Researcher: The target is a DUF2262 domain-containing protein from Eubacteriales, possibly just one domain of it.

Its sequence is: MIKFDEELELYTTEIDGVIFTWEEEPPKDAEEQAAEAAANYRERLPEIIAFMLPSLRQMYGEVTAEEAARKIGRPSIDLDAGQVSYCEQRFDDMHIFSFEFSGDDFQELDYLSIDG

The starting design, a 69-residue minibinder, is: MSFVQLLRRKAEEALAEGEEVDIKEFFREVAREYARMNGLDPDDEISQEFYKGLAKKLIVAGILGRKLQ

Predicted starting complex, target first:
Amino acid sequence: MIKFDEELELYTTEIDGVIFTWEEEPPKDAEEQAAEAAANYRERLPEIIAFMLPSLRQMYGEVTAEEAARKIGRPSIDLDAGQVSYCEQRFDDMHIFSFEFSGDDFQELDYLSIDG
Amino acid sequence: MSFVQLLRRKAEEALAEGEEVDIKEFFREVAREYARMNGLDPDDEISQEFYKGLAKKLIVAGILGRKLQ
């Protein structure tokens, strides 16, 4: 169920370990869209990890795909912006990772950033 | 110290002291402190909006938000 946090002015829900946020009122079918996105995220995770690995290796040294999958944590997905963020990553306590995507199955991934 | 580290530390301090805080003002003050620590303009609106967005992401992930209430 999508909840509104009045203090943050954000709508949020979590489906199968994937966090979703909306800054504006979600559409009527938002939970169905989120459920589909969560399933697509899980299916594409190996490719998402491969996309992230070069930057993770540059920052943290020897990193395997298995280690990255373990340490990036729950994604937070903003479907309207086409952005995934990792606020619970366990590589350090200094950074958030994020990237942009287009489409509904995460095939187009761009602009990985590591922000602190 | 990164902004993320500073935000987490300030949230932990507020919780340890039992403080009830206005979350929007809290994000603003942490971002201002971060800017001062790094020789930057604490009133720069572009930076303020960026760091408030980062703080919102952290709170949704359960790292900071509910602890400040």

Where does it sit on the target?

Modeller: Across several strands and their adjoining loops. The target offers hydrophobic side chains at L8, L10, M94 and I96, along with acidic ones such as E9, E88, D93 and D115. The binder meets these mainly with its third helix, helped by the other two. All structures and binding effects here are computed, not measured.

Researcher: The starting design is our baseline. In the binder's third helix, K56 rests against target L8 and L10, and L58 against I96. After K56P+L58S, is the binder predicted to bind more or less avidly?

Modeller: Far less avidly, it seems, and no reliable bound arrangement emerges. Proline probably disrupts the helix, while serine gives up a hydrophobic surface, but their effects can't be separated.

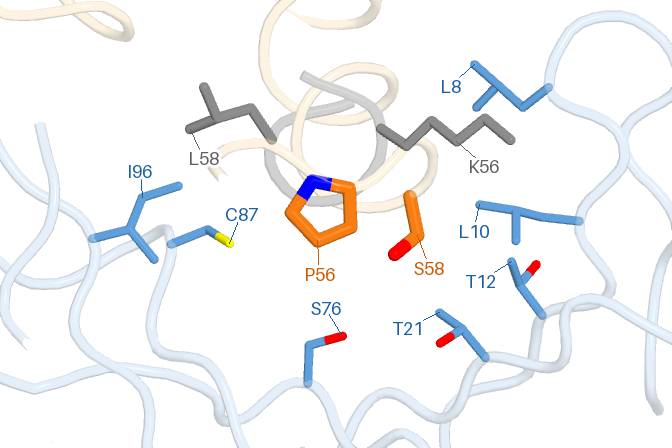
K56P+L58S laid onto the earlier design's pose near target L8, L10 and I96, with old side chains gray, new ones orange and target residues blue. In every panel, a dashed line is a polar contact in that particular model; a bond that most other predictions lack is treated as absent in the text.

Researcher: Binder A61, late in that helix, touches target E88 and hydrogen-bonds to R74 through its backbone. Does A61N weaken or strengthen the predicted association?

Modeller: It does neither, so the baseline stays. Asparagine keeps those interactions and reaches I19 and C87, while binder I63 loses E88. The gains and the loss may roughly cancel.

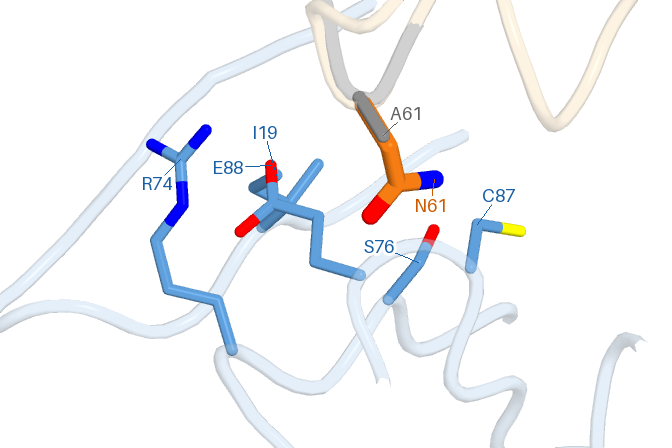
A61N with target I19, R74, C87 and E88.

Researcher: Binder V4, in the first helix, nestles against target M94, I96 and G116, and V60, in the third, against T12 and T21. How does V4F+V60I fare against the baseline?

Modeller: It fares worse in the predictions, with no dependable placement on the target. Both mutations add bulk where valine already fits, so crowding at either site is plausible.

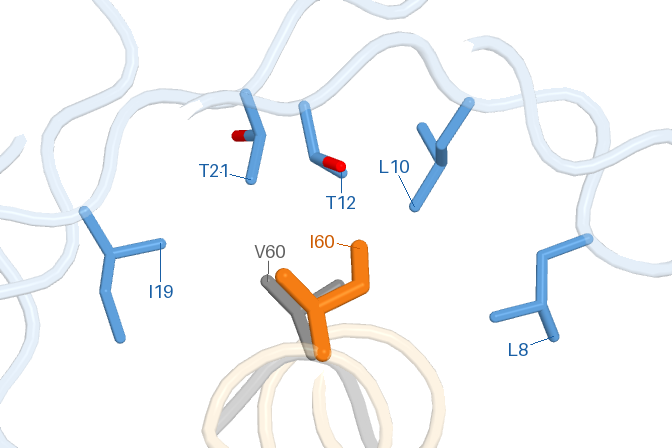
V60I with target L10, T12 and T21.

Researcher: Binder F3, in the first helix, only grazes target G116, while L58 lies on I96. Is binding expected to be more or less avid after F3S+L58M?

Modeller: Less avid, and the model can't settle on a complex. Serine might deprive the binder of internal packing, or flexible methionine might fit I96 less well than leucine. Either could be responsible.

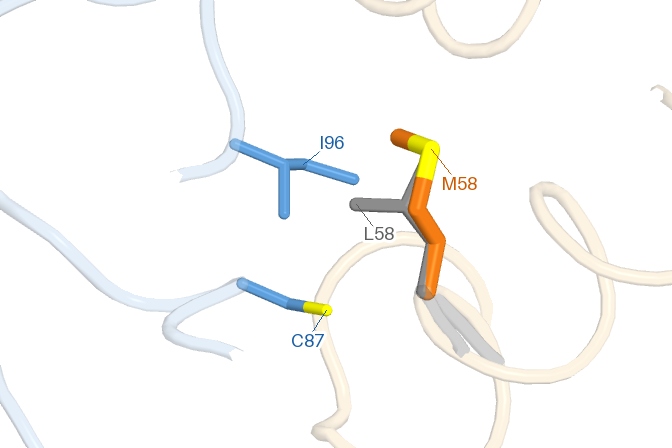
L58M with target C87 and I96.

Researcher: Binder R8, in the first helix, hydrogen-bonds to the backbone of target D93. Does R8K weaken or strengthen the association?

Modeller: It is predicted to strengthen it, and R8K enters the baseline. Lysine only brushes D93, and binder V60 loses T21, so the contacts don't explain the gain. Lysine does preserve a positive charge near an acidic loop.

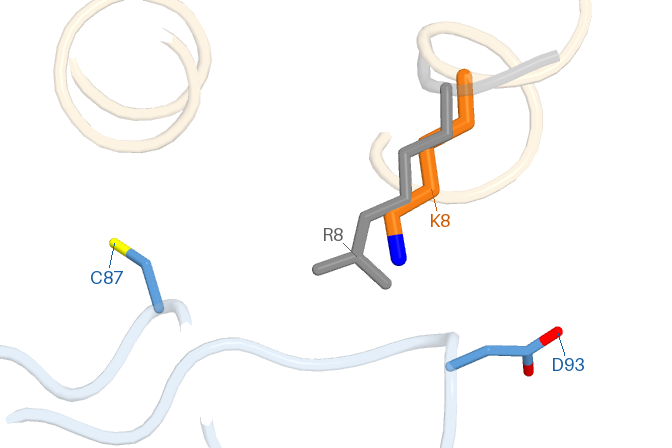
R8K with target C87 and D93.

Researcher: Back to binder A61, with its backbone bond to target R74 and its contact with E88. How does A61L compare with the new baseline?

Modeller: It is predicted to fare worse. Leucine reaches I19, S76 and C87 but gives up R74 and E88. Binder I23 and V60 pick up L8 and L10, yet L54 leaves I96 and K57 no longer lies against S85 and C87. I infer that leucine shifts the helix in a way that the smaller, polar asparagine doesn't.

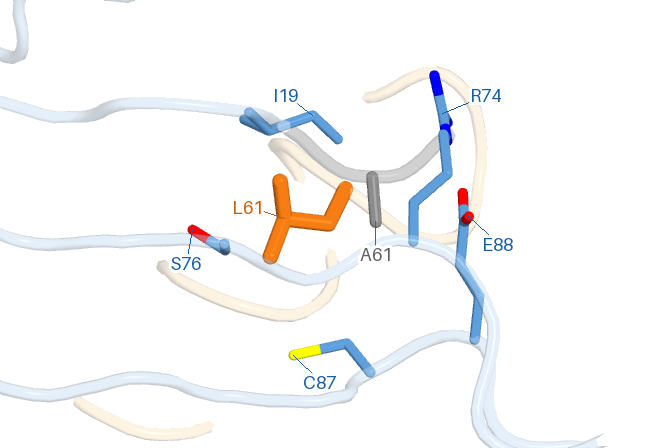
A61L with target I19, R74, S76, C87 and E88.

Researcher: After L58V alone, which shortens the binder side chain lying on target I96, is modelled binding more or less avid?

Modeller: Less avid, it seems. Valine scarcely reaches C87 or I96. Binder V4 also loses I96, and K57 loses its hydrogen bond to S85, although K57 gains I96 and L54 gains D115. Valine probably underfills the space, and its branching next to the backbone suits a helix less well.

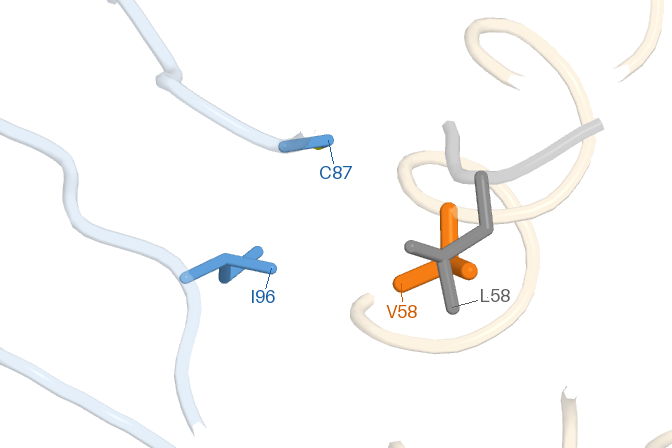
L58V with target C87 and I96.

Researcher: L58F puts an aromatic ring at that same spot over target I96. Does it weaken or strengthen the association?

Modeller: It weakens it, by prediction. The ring touches C87 and I96, and binder V60 and I63 gain T21 and C87. However, K56 loses L8, K57 loses C87, and R66 loses a salt bridge to D5. With smaller and larger replacements both falling short, leucine's shape seems to matter beyond its hydrophobicity.

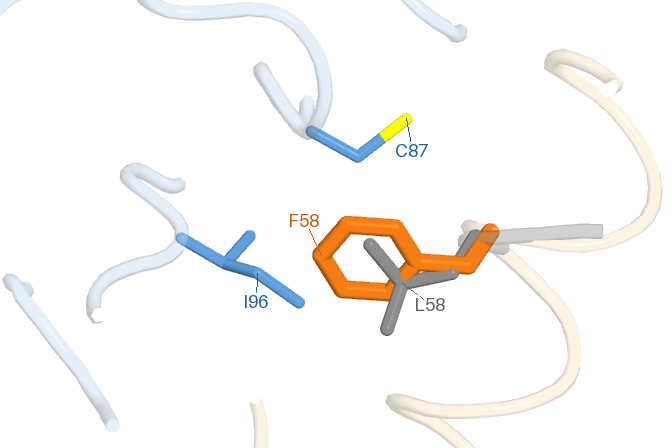
L58F with target C87 and I96.

Researcher: Binder L54, in the third helix, also covers target I96, and the C-terminal Q69 hydrogen-bonds to E7. How does L54A+Q69L fare?

Modeller: Far worse than the baseline in the predictions, with no trustworthy docking. Alanine would leave I96 less covered, and leucine's side chain can't hydrogen-bond to E7. The loss could come from either or both.

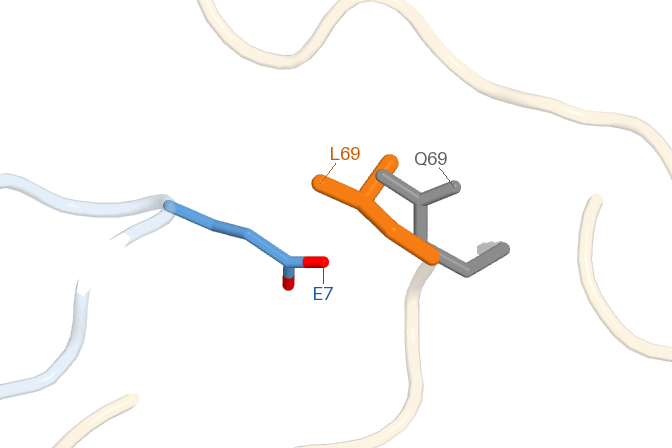
Q69L with target E7.

Researcher: Binder V60 sits against target T12, and R66, in the tail, forms salt bridges with D5 and E7. After V60F+R66M, is the binder expected to bind more or less avidly?

Modeller: Much less avidly, and its position on the target becomes uncertain. A ring may be too large against the strands, and methionine can't form salt bridges, though neither mutation is isolated here.

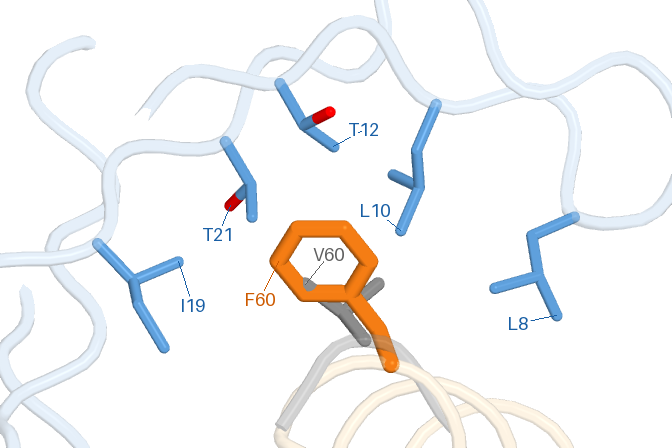
V60F with target L10, T12 and T21.

Researcher: In this baseline, binder K56 touches target L8 and hydrogen-bonds to its backbone, while G65, in the tail, has no lasting target contact. Does K56P+G65K weaken or strengthen the association?

Modeller: It weakens the predicted association greatly, leaving no convincing complex. Proline lacks the backbone NH a helix needs, which would fit both designs containing K56P. Still, losing a flexible glycine could also constrain the tail.

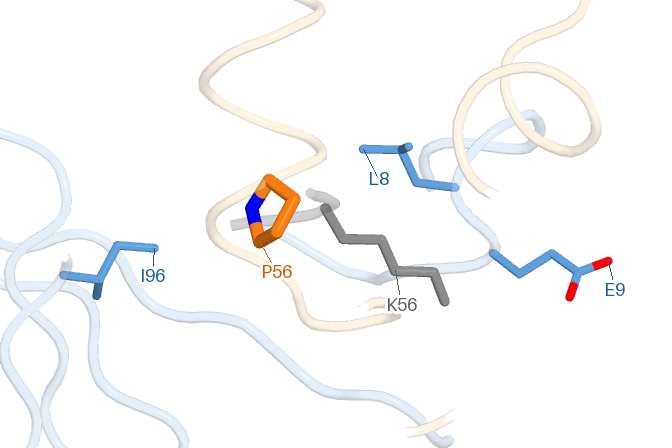
K56P laid onto the earlier design's pose, with target L8 and E9.

Researcher: Binder Y51, in the third helix, makes only glancing contact with target G116. How does Y51N compare with the baseline?

Modeller: It is predicted to fare worse. Asparagine has no persistent target contact, and binder Q69 no longer rests on E7. Those changes explain little. Perhaps this short, polar side chain supports the binder's own helix poorly.

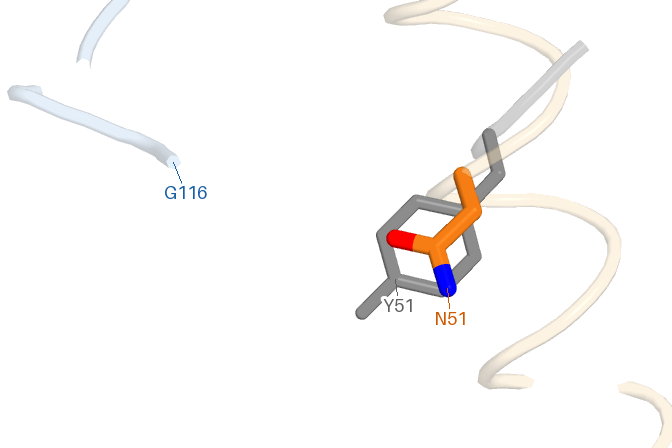
Y51N with target G116.

Researcher: Binder L40 lies in a loop with no regular target contact, and Q69 touches and hydrogen-bonds to target E7. Is binding more or less avid after L40I+Q69Y?

Modeller: Far more avid, the predictions suggest, and both mutations join the baseline. Y69 hydrogen-bonds to D5 and lies against D5, E7 and L8, while I40 stays clear of the target. Binder I23, K24 and L58 gain packing against L8, E9 and C87, respectively, though K56 loses L8 and R66 its salt bridge to D5. Tyrosine's ring and hydroxyl plausibly suit this mixed hydrophobic and acidic patch, but a contribution from I40 can't be excluded.

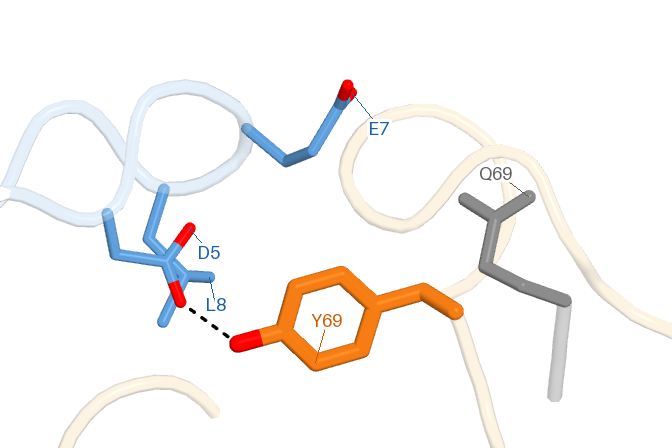
Q69Y with target D5, E7 and L8.

Researcher: In the binder's third helix, F50 leans on target D115 and I59 on L8. Does F50L+I59M weaken or strengthen the association?

Modeller: It is predicted to weaken it. M59 keeps L8, and binder K56 regains its bond to the L8 backbone, but L50 loses D115 and L58 loses C87. The shorter reach at position 50 is a possible cause, though this pair alone can't establish that.

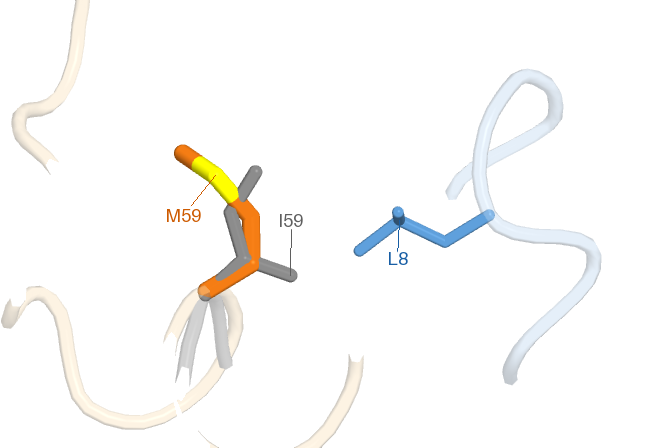
I59M with target L8.

Researcher: Binder K8 just skims target D93. How does the charge reversal K8E fare against the baseline?

Modeller: It fares far worse in the model. Glutamate makes no stable target contact, and binder L58 loses C87. Repulsion from D93 and the generally acidic surface is the likely reason, since charge can act without close contact.

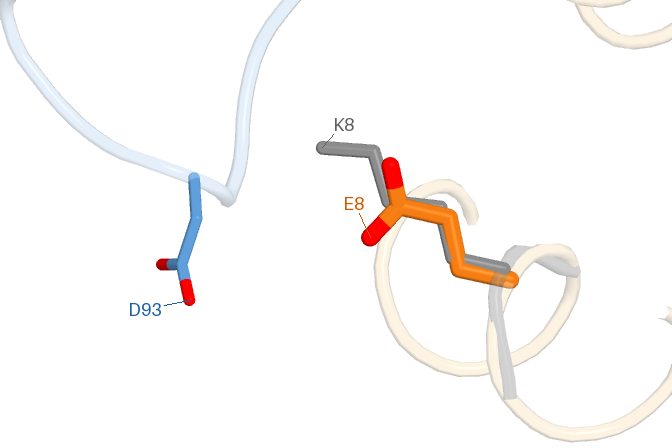
K8E with target D93.

Researcher: Binder I23, in the second helix, lies against target E7 and L8. After I23K, is predicted binding more or less avid?

Modeller: Far less avid, it seems. Lysine keeps those contacts and adds a salt bridge and a backbone hydrogen bond to E7, and binder K56 bonds to the L8 backbone. But Y69 loses D5, and L58 loses C87. The new charge pair may not make up for a disturbed tail and a less hydrophobic neighbour for L8.

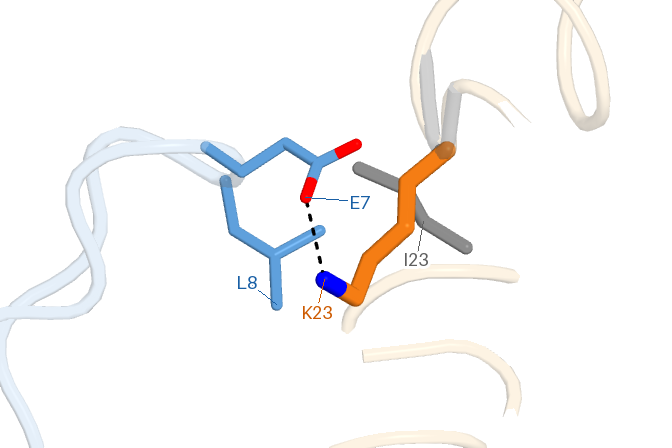
I23K with target E7 and L8.

Researcher: Does F50L by itself, replacing the binder ring that leans on target D115, weaken or strengthen the association?

Modeller: It weakens it, according to the predictions. Leucine fails to hold D115, and binder L58 again loses C87. So F50L is enough to cause a decline without I59M, probably because the ring's reach helps seat this end of the helix.

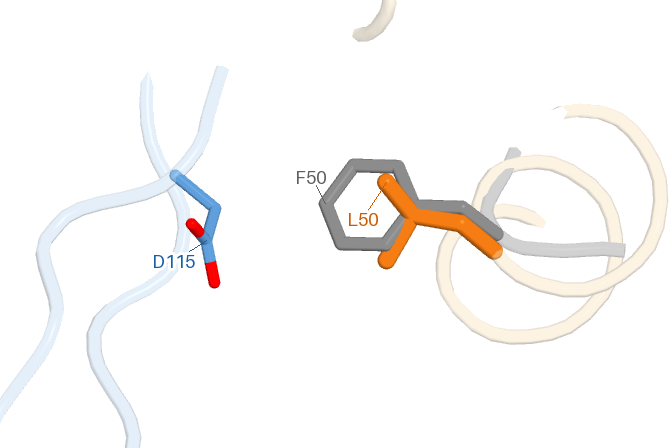
F50L with target D115.

Researcher: Binder Y51 lightly brushes target G116, and R66 now has no consistent target contact. How does Y51R+R66E fare against the baseline?

Modeller: It is predicted to fare better, and becomes the baseline. Neither new side chain holds a target contact, so the contacts offer no explanation. Arginine suits a helix better than asparagine, and moving charge around might help at a distance, but neither mutation can be credited alone.

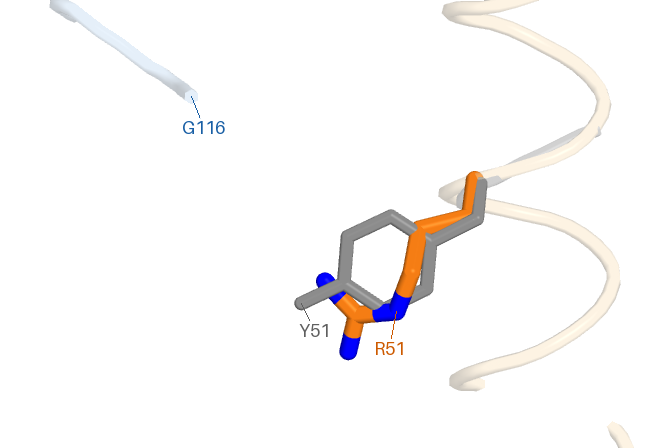
Y51R with target G116.

Researcher: Which design is best overall?

Modeller: That one, carrying R8K+L40I+Y51R+R66E+Q69Y. It is predicted to bind far better than the starting design, with a confidently modelled interface.

Its sequence is: MSFVQLLKRKAEEALAEGEEVDIKEFFREVAREYARMNGIDPDDEISQEFRKGLAKKLIVAGILGEKLY

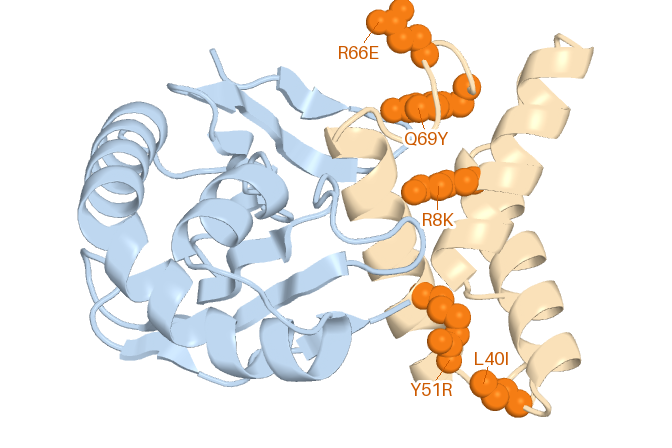
The whole final complex, with the target pale blue, the binder pale orange and side chains that differ from the start as orange spheres.

Researcher: What does this target want from a binder?

Modeller: The predictions favor an intact third helix with closely fitted hydrophobic side chains. Binder L54 and L58, joined by V4, cover target I96, with leucine preferred at 58. F50 supplies a ring against D115, and V60 a compact side chain against T12. Position 61 takes alanine or asparagine, which keep the backbone bond to R74.

Around target L8, they favor hydrophobic cover from binder I23, F27 and I59, with Y69 also bonding to D5, although tyrosine's benefit appears only alongside L40I. Near target D93, binder position 8 does best with lysine. The modelled interface also retains polar links from binder S2 to the M94 backbone, Q5 to D93, K24 to E9, and K57 to Q83 and S85, none probed by mutation.

They disfavor glutamate at binder position 8, lysine at 23, leucine at 50 or 61, asparagine at 51, and valine or phenylalanine at 58. Proline at 56, alanine at 54 and extra bulk at 4 or 60 look risky too, on evidence from paired mutations only. Throughout, an added contact is worth judging by what the rest of the interface gives up for it.